User: I have two sequences to work from.
Target, Sjögren's syndrome/scleroderma autoantigen 1 from Thermoproteota, possibly one domain of it: MSGVDRQLALKKMSELLRAGATMLSETCPICGLPLFKLKSGEVVCPIHGRIFIARTEEEVAEASTLSVLTELEKAASAEISKFVKALRSGDIGNDPTALRTLAAWLDIIERVERIKQYLQQGGEKPRGKS
Starting minibinder, 64 residues: SSPKEQAILDLLLELATEVVKIAKESKDPEEGRRLIAKFKENLKNFPPSIEKKVLKKIEDDENA

Backbone model:
Amino acid sequence: MSGVDRQLALKKMSELLRAGATMLSETCPICGLPLFKLKSGEVVCPIHGRIFIARTEEEVAEASTLSVLTELEKAASAEISKFVKALRSGDIGNDPTALRTLAAWLDIIERVERIKQYLQQGGEKPRGKS
Amino acid sequence: SSPKEQAILDLLLELATEVVKIAKESKDPEEGRRLIAKFKENLKNFPPSIEKKVLKKIEDDENA
Repeated sequence: MSGVDRQLALKKMSELLRAGATMLSETCPICGLPLFKLKSGEVVCPIHGRIFIARTEEEVAEASTLSVLTELEKAASAEISKFVKALRSGDIGNDPTALRTLAAWLDIIERVERIKQYLQQGGEKPRGKS
Repeated sequence: SSPKEQAILDLLLELATEVVKIAKESKDPEEGRRLIAKFKENLKNFPPSIEKKVLKKIEDDENA
């Protein structure tokens, strides 16, 4: 937007539309103009050309979700390690509450791995059947 | 947010004027209709409030 010749931008955008490109709601990180998806599948800025760092909102959301789930899995593993250390030293013995807590952490890890598998396969299947 | 959305809206309103002008000046009326239809279809990729305003602009320019 700022720093971009407005009339040039309008001309380039109209040319892209005439060529059959699809105007997206995502914007160029350099100038703020809407990005266009060419028939070839390439995504371009009308002024700056090919933009390799632009991603769909779905792909960005999925990557963010994978990052959070990975951090959760690391935290769960750290808690399990503390539990194992306490068991080996005899600090908690056969405490039933401690064993239930361990089982809960293992469930979390299992669930995280299942979700990561779905996201890495690019699945869009509905979830939440109960 | 609001400033970015307003800037995009203003740009799309100007693009609508340009697209309709190109379509009216086209020697092939079918090509002009296809261009406007393509633009309208692409507006569905934007928030409904923006789409509605730009569609109104297109209609106004077509009837001018």
Where does the binder sit?

Advisor: It covers one face of a target helix, at Arg6, Leu10, Met13, Ser14, Leu17 and Arg18, and the loops beyond it, from Gly20 to Thr27 and from Gly32 to Pro34. Binder helix 1 lays Leu11, Leu12 and Leu15 on the greasy part, while its Glu14 forms a salt bridge with target Arg6. On helix 2, Glu31 pairs with target Arg18, Leu35 and Phe39 cover target Leu17, and Lys38, Asn42 and Asn45 hydrogen-bond to the loop. Structures and effects alike are computed, the effects by comparing a structure prediction model's interface scores; nothing here is measured.

User: Start with helix 1. What does p.Lys4Arg do?

Advisor: It is predicted to be neutral, so the template keeps Lys4. Neither side chain holds a steady contact with the target. Both are also positively charged, so little changes chemically.

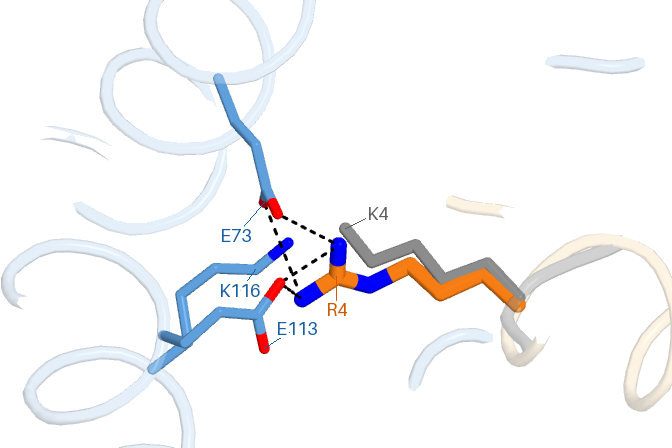
p.Lys4Arg, with the old side chain in gray, the new one in orange and target Glu73, Glu113 and Lys116 in blue. Here and below, any dashes link polar atoms that lie close in one sampled model; the text goes by what most predictions agree on, which may be fewer bonds.

User: And p.Asn45Leu, on helix 2?

Advisor: Predicted affinity falls sharply, and the template keeps Asn45. That side chain hydrogen-bonds to the backbone of target Met23, and the residue's own backbone bonds to Ser25. With Leu45 the model no longer settles on a reliable arrangement, so no new contacts can be read. A likely reason is that leucine's side chain cannot hydrogen-bond at all.

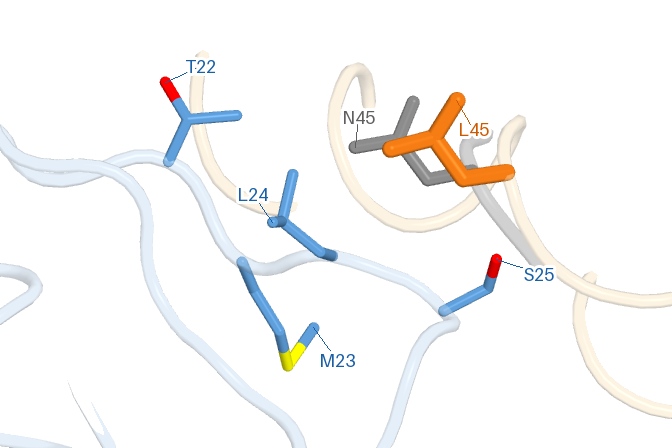
p.Asn45Leu beside target Thr22, Met23, Leu24 and Ser25.

User: One turn earlier, what about p.Asn42Ser?

Advisor: This replacement is predicted to be beneficial, and the template now carries Ser42. Asn42 touches target Thr22 and Met23 and hydrogen-bonds to the Met23 backbone. Ser42 keeps that bond and the Met23 contact but gives up Thr22. Binder Lys38 now reaches Ala21 and Thr22, while Glu14 loses some contact with Arg6 but not its salt bridge. Perhaps the smaller serine leaves Lys38 more room.

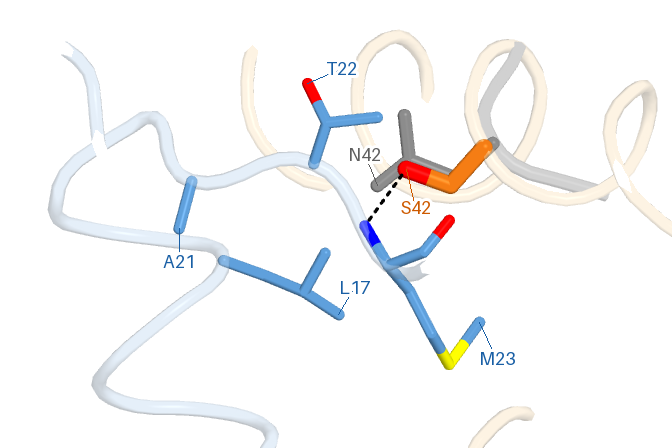
p.Asn42Ser beside target Leu17, Ala21, Thr22 and Met23.

User: Then consider Lys38 itself, with p.Lys38Glu.

Advisor: Predicted affinity decreases, so Lys38 stays. In the template it hydrogen-bonds to the Gly20 backbone and to Thr22, and lies against Gly20, Ala21 and Thr22. Glu38 retains only the bond to Thr22. Glutamate swaps a positive charge for a negative one, which probably suits this stretch of loop less well.

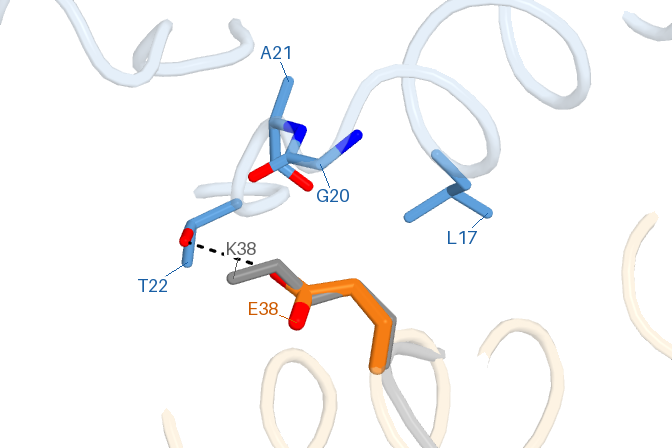
p.Lys38Glu beside target Leu17, Gly20, Ala21 and Thr22.

User: What about p.Lys24Arg, near the end of helix 1?

Advisor: Computed binding stays level, and the template is unchanged. Neither residue has a steady partner on the target, and the charge is the same.

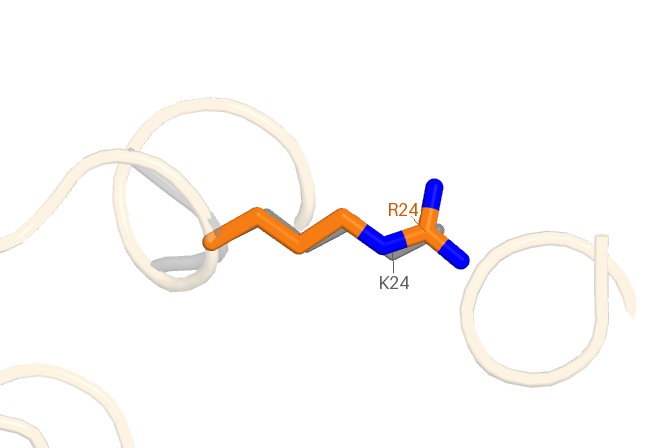
p.Lys24Arg, with no target residue close enough to be drawn.

User: Now four at once: p.Glu14Gln, p.Leu15Ile, p.Val19Met and p.Lys38Met.

Advisor: The variant is predicted to be strongly deleterious, and none of the four is kept. In the template, Glu14 pairs with Arg6, Leu15 fills a pocket of Leu10, Met13, Ser14 and Met23, Val19 only grazes Leu17, and Lys38 bonds to the loop. The prediction gives no dependable pose for the variant. Glutamine lacks glutamate's charge and methionine lacks lysine's, which may contribute, but the blame cannot be divided among the four.

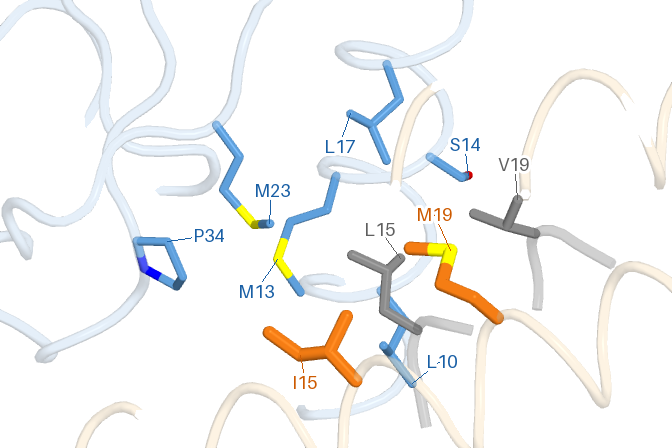
p.Leu15Ile and p.Val19Met beside target Leu10, Met13, Ser14, Leu17, Met23 and Pro34.

User: Another set of four: p.Ile8Met, p.Glu14Asp, p.Lys38Asn and p.Lys52Arg.

Advisor: This variant comes out ahead in the prediction, and all four replacements join Ser42 in the template. Ile8 is only marginally near Thr27 and Gly32, whereas Met8 rests on Pro34. Asp14 keeps both the salt bridge with Arg6 and the Leu10 contact. Asn38 trades lysine's contacts for hydrogen bonds to the backbones of Leu17 and Ala21. Residue 52 has no steady contact either way. The new Met8 contact may help, but this variant alone cannot say which replacement matters.

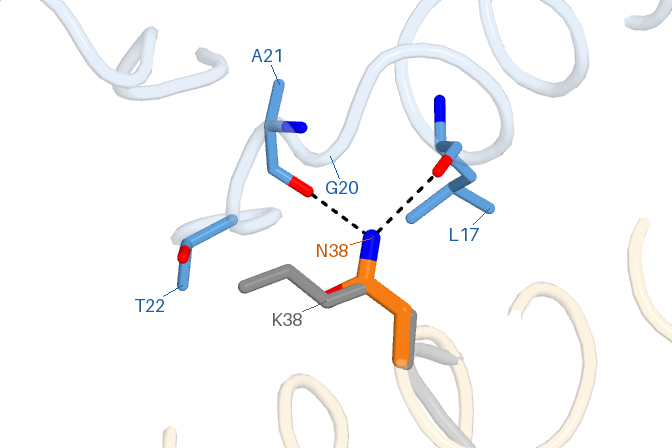
p.Lys38Asn beside target Leu17, Gly20, Ala21 and Thr22.

User: Does a bulkier aromatic suit position 11, as in p.Leu11Trp?

Advisor: It is predicted to be neutral, and Leu11 remains. Leu11 sits on Met13 and Pro34. Trp11 stays on Met13, leaves Pro34, and adds Arg6, Ala9, Leu10 and Leu33, while binder Leu15 loses Met23. The gains and losses may offset each other.

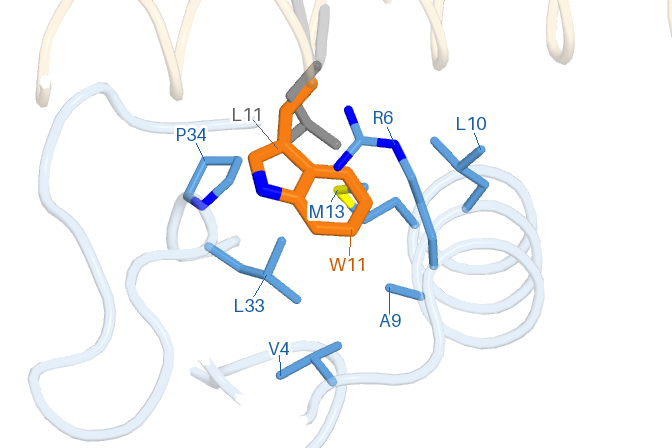
p.Leu11Trp beside target Val4, Arg6, Ala9, Leu10, Met13, Leu33 and Pro34.

User: Next, p.Asp10Gln, p.Asp14Glu, p.Glu31Trp and p.Leu35Phe together.

Advisor: Computed binding goes down, and the template keeps its own four residues. Gln10 is as marginal to Arg6 as Asp10, Glu14 keeps the Arg6 salt bridge, and Phe35 still covers Leu17 and Arg18. Trp31, however, has no steady contact where Glu31 pairs with Arg18. Losing that charge pair is a plausible cause, though not an isolated one, since Leu15 and Asn38 also lose contacts.

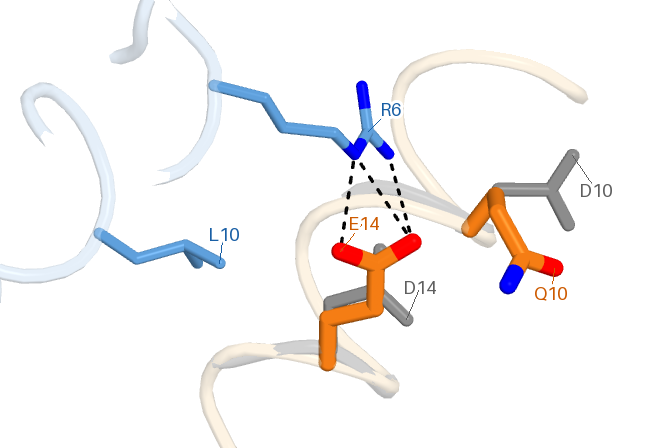
p.Asp10Gln and p.Asp14Glu beside target Arg6 and Leu10.

User: What happens with p.Leu11Phe, p.Leu15Met, p.Ser42Phe and p.Asn45Leu?

Advisor: Predicted affinity drops steeply, and the template stands. No trustworthy pose emerges, so the fate of each contact is unknown. Leu45 was strongly deleterious by itself in the starting design, which makes it a suspect here. The other three cannot be judged from this result.

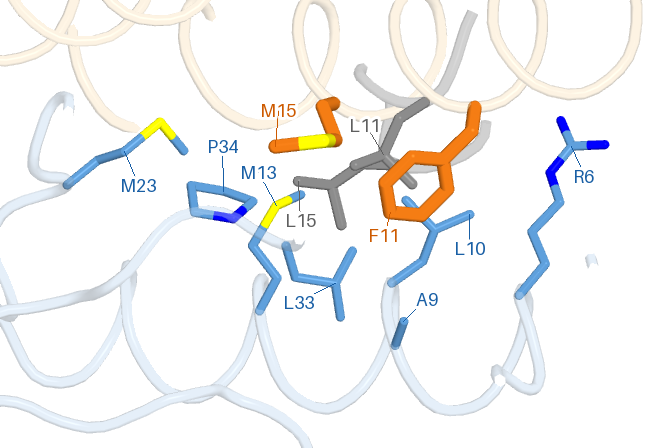
p.Leu11Phe and p.Leu15Met beside target Arg6, Ala9, Leu10, Met13, Met23, Leu33 and Pro34.

User: And p.Ser26Leu, in the loop between helices 1 and 2?

Advisor: Neutral, according to the prediction, so Ser26 stays. Ser26 has no steady contact, and Leu26 comes only marginally near Arg18. Binder Leu15 loses its contact with Ser14. An added greasy side chain probably gains little where it finds no greasy partner.

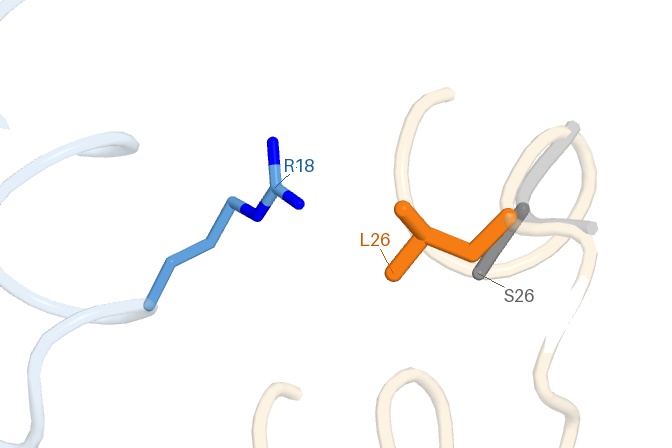
p.Ser26Leu beside target Arg18.

User: What about p.Glu30Asp, at the start of helix 2?

Advisor: No real change in predicted affinity, and Glu30 is retained. Neither acid has a steady contact with the target, and both carry the same charge.

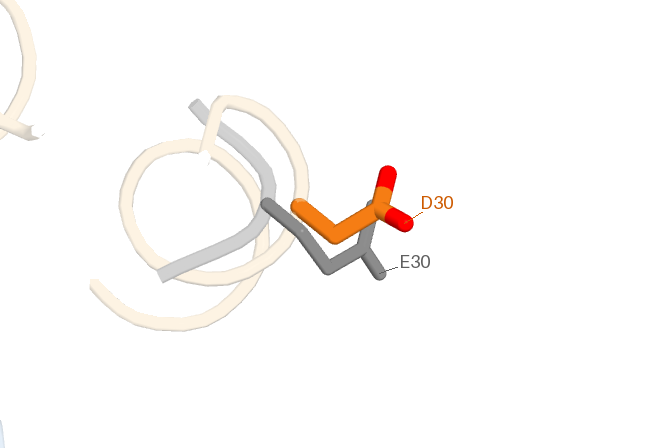
p.Glu30Asp, with no target residue close enough to be drawn.

User: The template has changed since p.Lys4Arg was first tried. What does it do now?

Advisor: It is again predicted to be neutral, and Lys4 stays. Position 4 still lacks a steady contact with either side chain, so the replacement has little to act on.

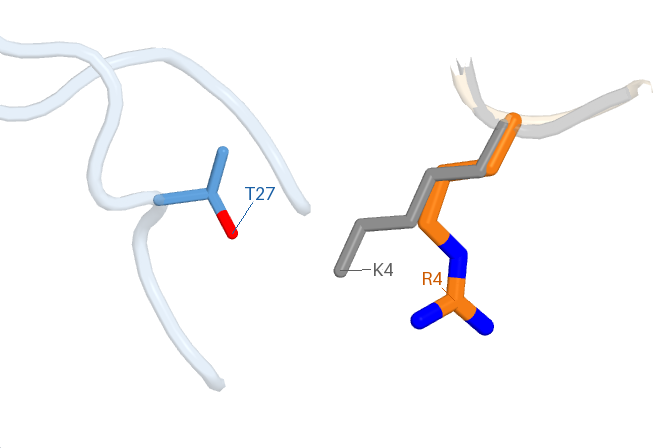
p.Lys4Arg in the updated template, beside target Thr27.

User: And p.Lys56Ala, on helix 3, which removes a charge altogether?

Advisor: The variant ranks level with the template in the prediction, and Lys56 is kept. Neither residue holds a steady contact, so the lost charge probably has no close partner to miss it.

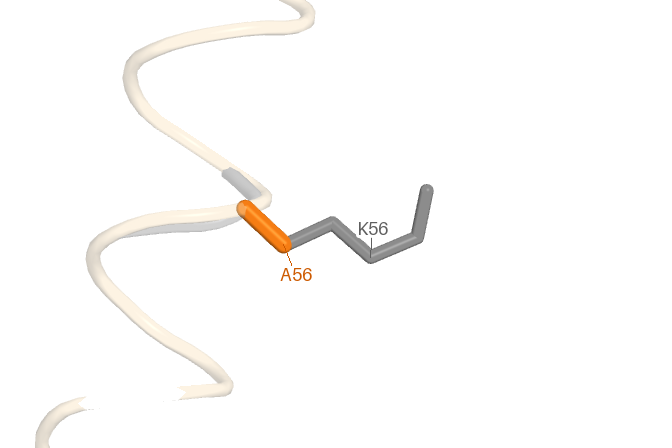
p.Lys56Ala, with no target residue close enough to be drawn.

User: Try p.Asp14Glu by itself.

Advisor: By itself it is predicted to be neutral, and Asp14 remains. Either acid forms the salt bridge with Arg6 and touches Leu10. The shared negative charge seems to matter more than the side chain's length.

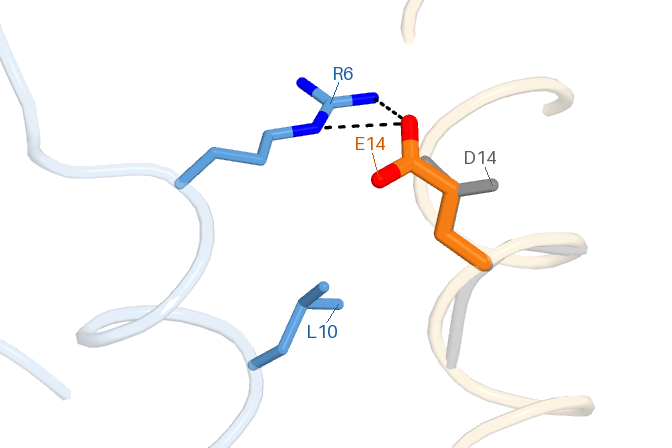
p.Asp14Glu beside target Arg6 and Leu10.

User: The same replacement with company: p.Asp14Glu, p.Thr17Val, p.Ile36Val and p.Arg52Lys.

Advisor: Computed binding holds steady, and the template keeps all four of its residues. Glu14 again preserves the Arg6 and Leu10 contacts. Positions 17, 36 and 52 have no steady contact before or after, which fits the flat result.

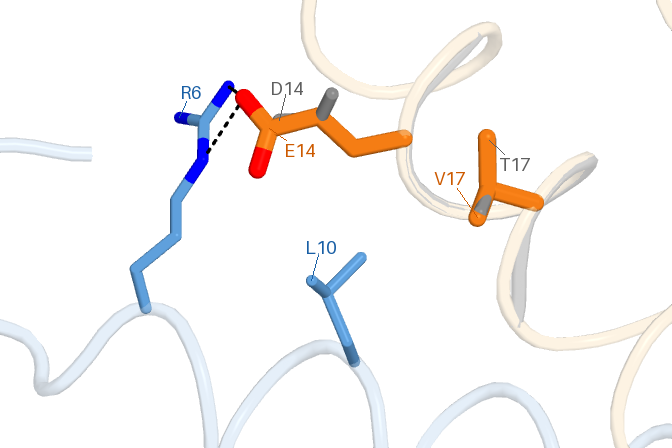
p.Asp14Glu and p.Thr17Val beside target Arg6 and Leu10.

User: Back to the pocket under Leu15. What about p.Leu15Trp?

Advisor: Predicted affinity falls sharply, so Leu15 stays. Yet Trp15 keeps every Leu15 contact, to Leu10, Met13, Ser14 and Met23, and adds Leu17, Phe36 and a hydrogen bond to Ser14. Elsewhere, Asp14 loses Leu10, and the Asn45 backbone loses its bond to Ser25. Those losses hardly account for so large a drop. Tryptophan's bulk may strain the fit, but the contacts do not prove it.

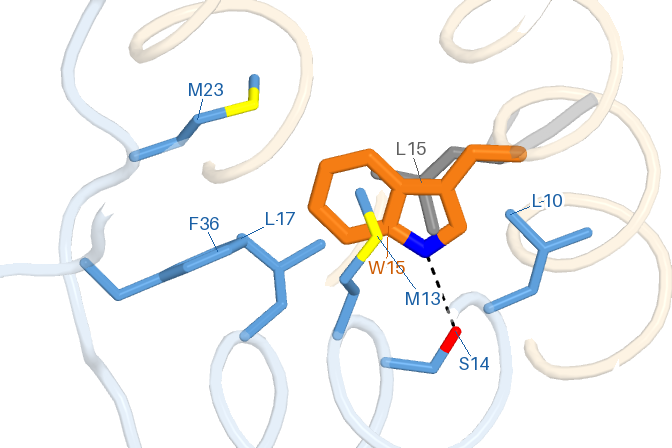
p.Leu15Trp beside target Leu10, Met13, Ser14, Leu17, Met23 and Phe36.

User: And returning position 38 to lysine, p.Asn38Lys?

Advisor: This is predicted to be neutral, and Asn38 remains. Asn38 bonds to the backbones of Leu17 and Ala21. Lys38 bonds instead to the Gly20 backbone and to Thr22, and touches Gly20, Ala21 and Thr22. The two seem to be different but equally good ways to engage the loop.

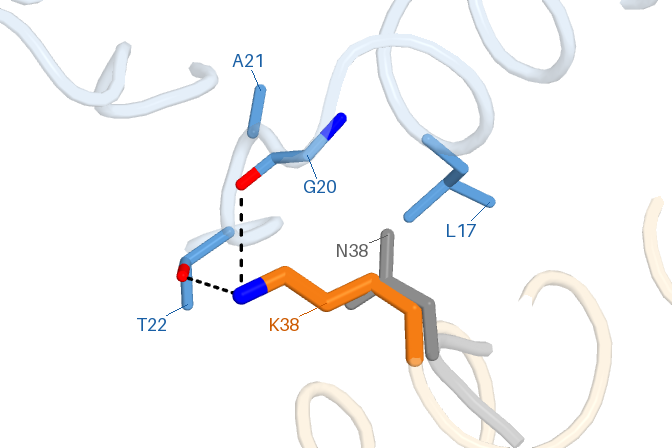
p.Asn38Lys beside target Leu17, Gly20, Ala21 and Thr22.

User: Now p.Leu15Asn, p.Asn38Glu, p.Phe39Asp and p.Ser42Ile together.

Advisor: The variant is predicted to be strongly deleterious, and the template is unchanged. The model finds no pose firm enough to read. Asn15 and Asp39 put polar or charged groups where Leu15 and Phe39 meet greasy target residues, a likely problem, but the shares of the four cannot be separated.

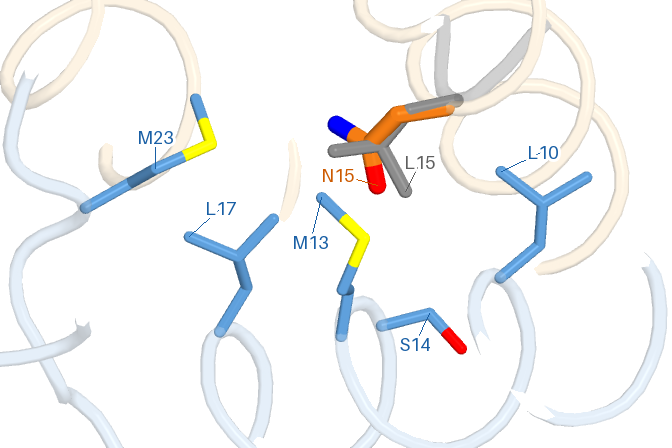
p.Leu15Asn, laid onto the template's pose, beside target Leu10, Met13, Ser14, Leu17 and Met23.

User: Which design is the best overall, then?

Advisor: The template as it now stands, which is predicted to bind better than the starting design. It differs by Met8, Asp14, Asn38, Ser42 and Arg52.
Best design: SSPKEQAMLDLLLDLATEVVKIAKESKDPEEGRRLIANFKESLKNFPPSIERKVLKKIEDDENA

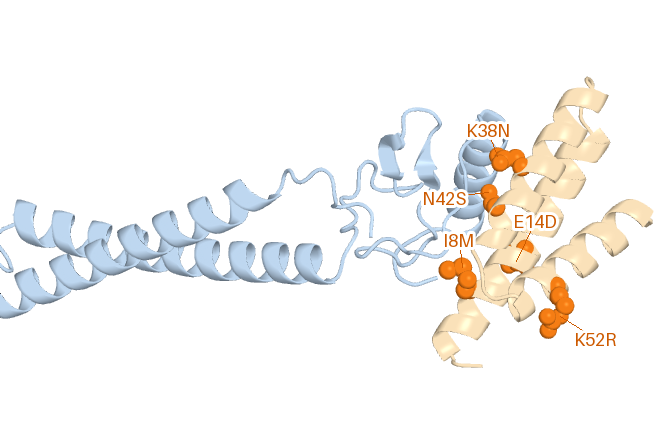
The whole complex, with the target in pale blue, the binder in pale orange and the side chains that differ from the start as orange spheres.

User: So what does this target want from a binder?

Advisor: The predictions favor a greasy core framed by charge pairs and loop hydrogen bonds. At the core, position 15 calls for leucine against Leu10, Met13, Ser14 and Met23; tryptophan is sharply worse there, while isoleucine, methionine and asparagine appear only in failed combinations. Position 11 accepts leucine or tryptophan equally. Leu12, Leu35 and Phe39 supply more greasy contact, though none is tested alone.

Around that core, position 14 wants an acid for target Arg6, and aspartate and glutamate serve alike. Glu31 does the same for Arg18, and giving it up is a suspected, unproven cost.

Along the loop, Asn45 is the clearest requirement: avoid leucine there. Position 42 favors serine over asparagine, a small polar residue that still bonds to the Met23 backbone. Position 38 works with lysine or asparagine, but glutamate is worse than lysine.

Met8 may add something through Pro34. It arrived with three other replacements, and reversing positions 14 and 38 singly, or position 52 within a group, changes nothing noticeable, so it is the likeliest source of that gain, though never tested alone. Positions without steady target contact, such as 4, 24, 30 and 56, tolerate the replacements tried and offer little predicted gain. Whether any of these designs truly binds remains unknown.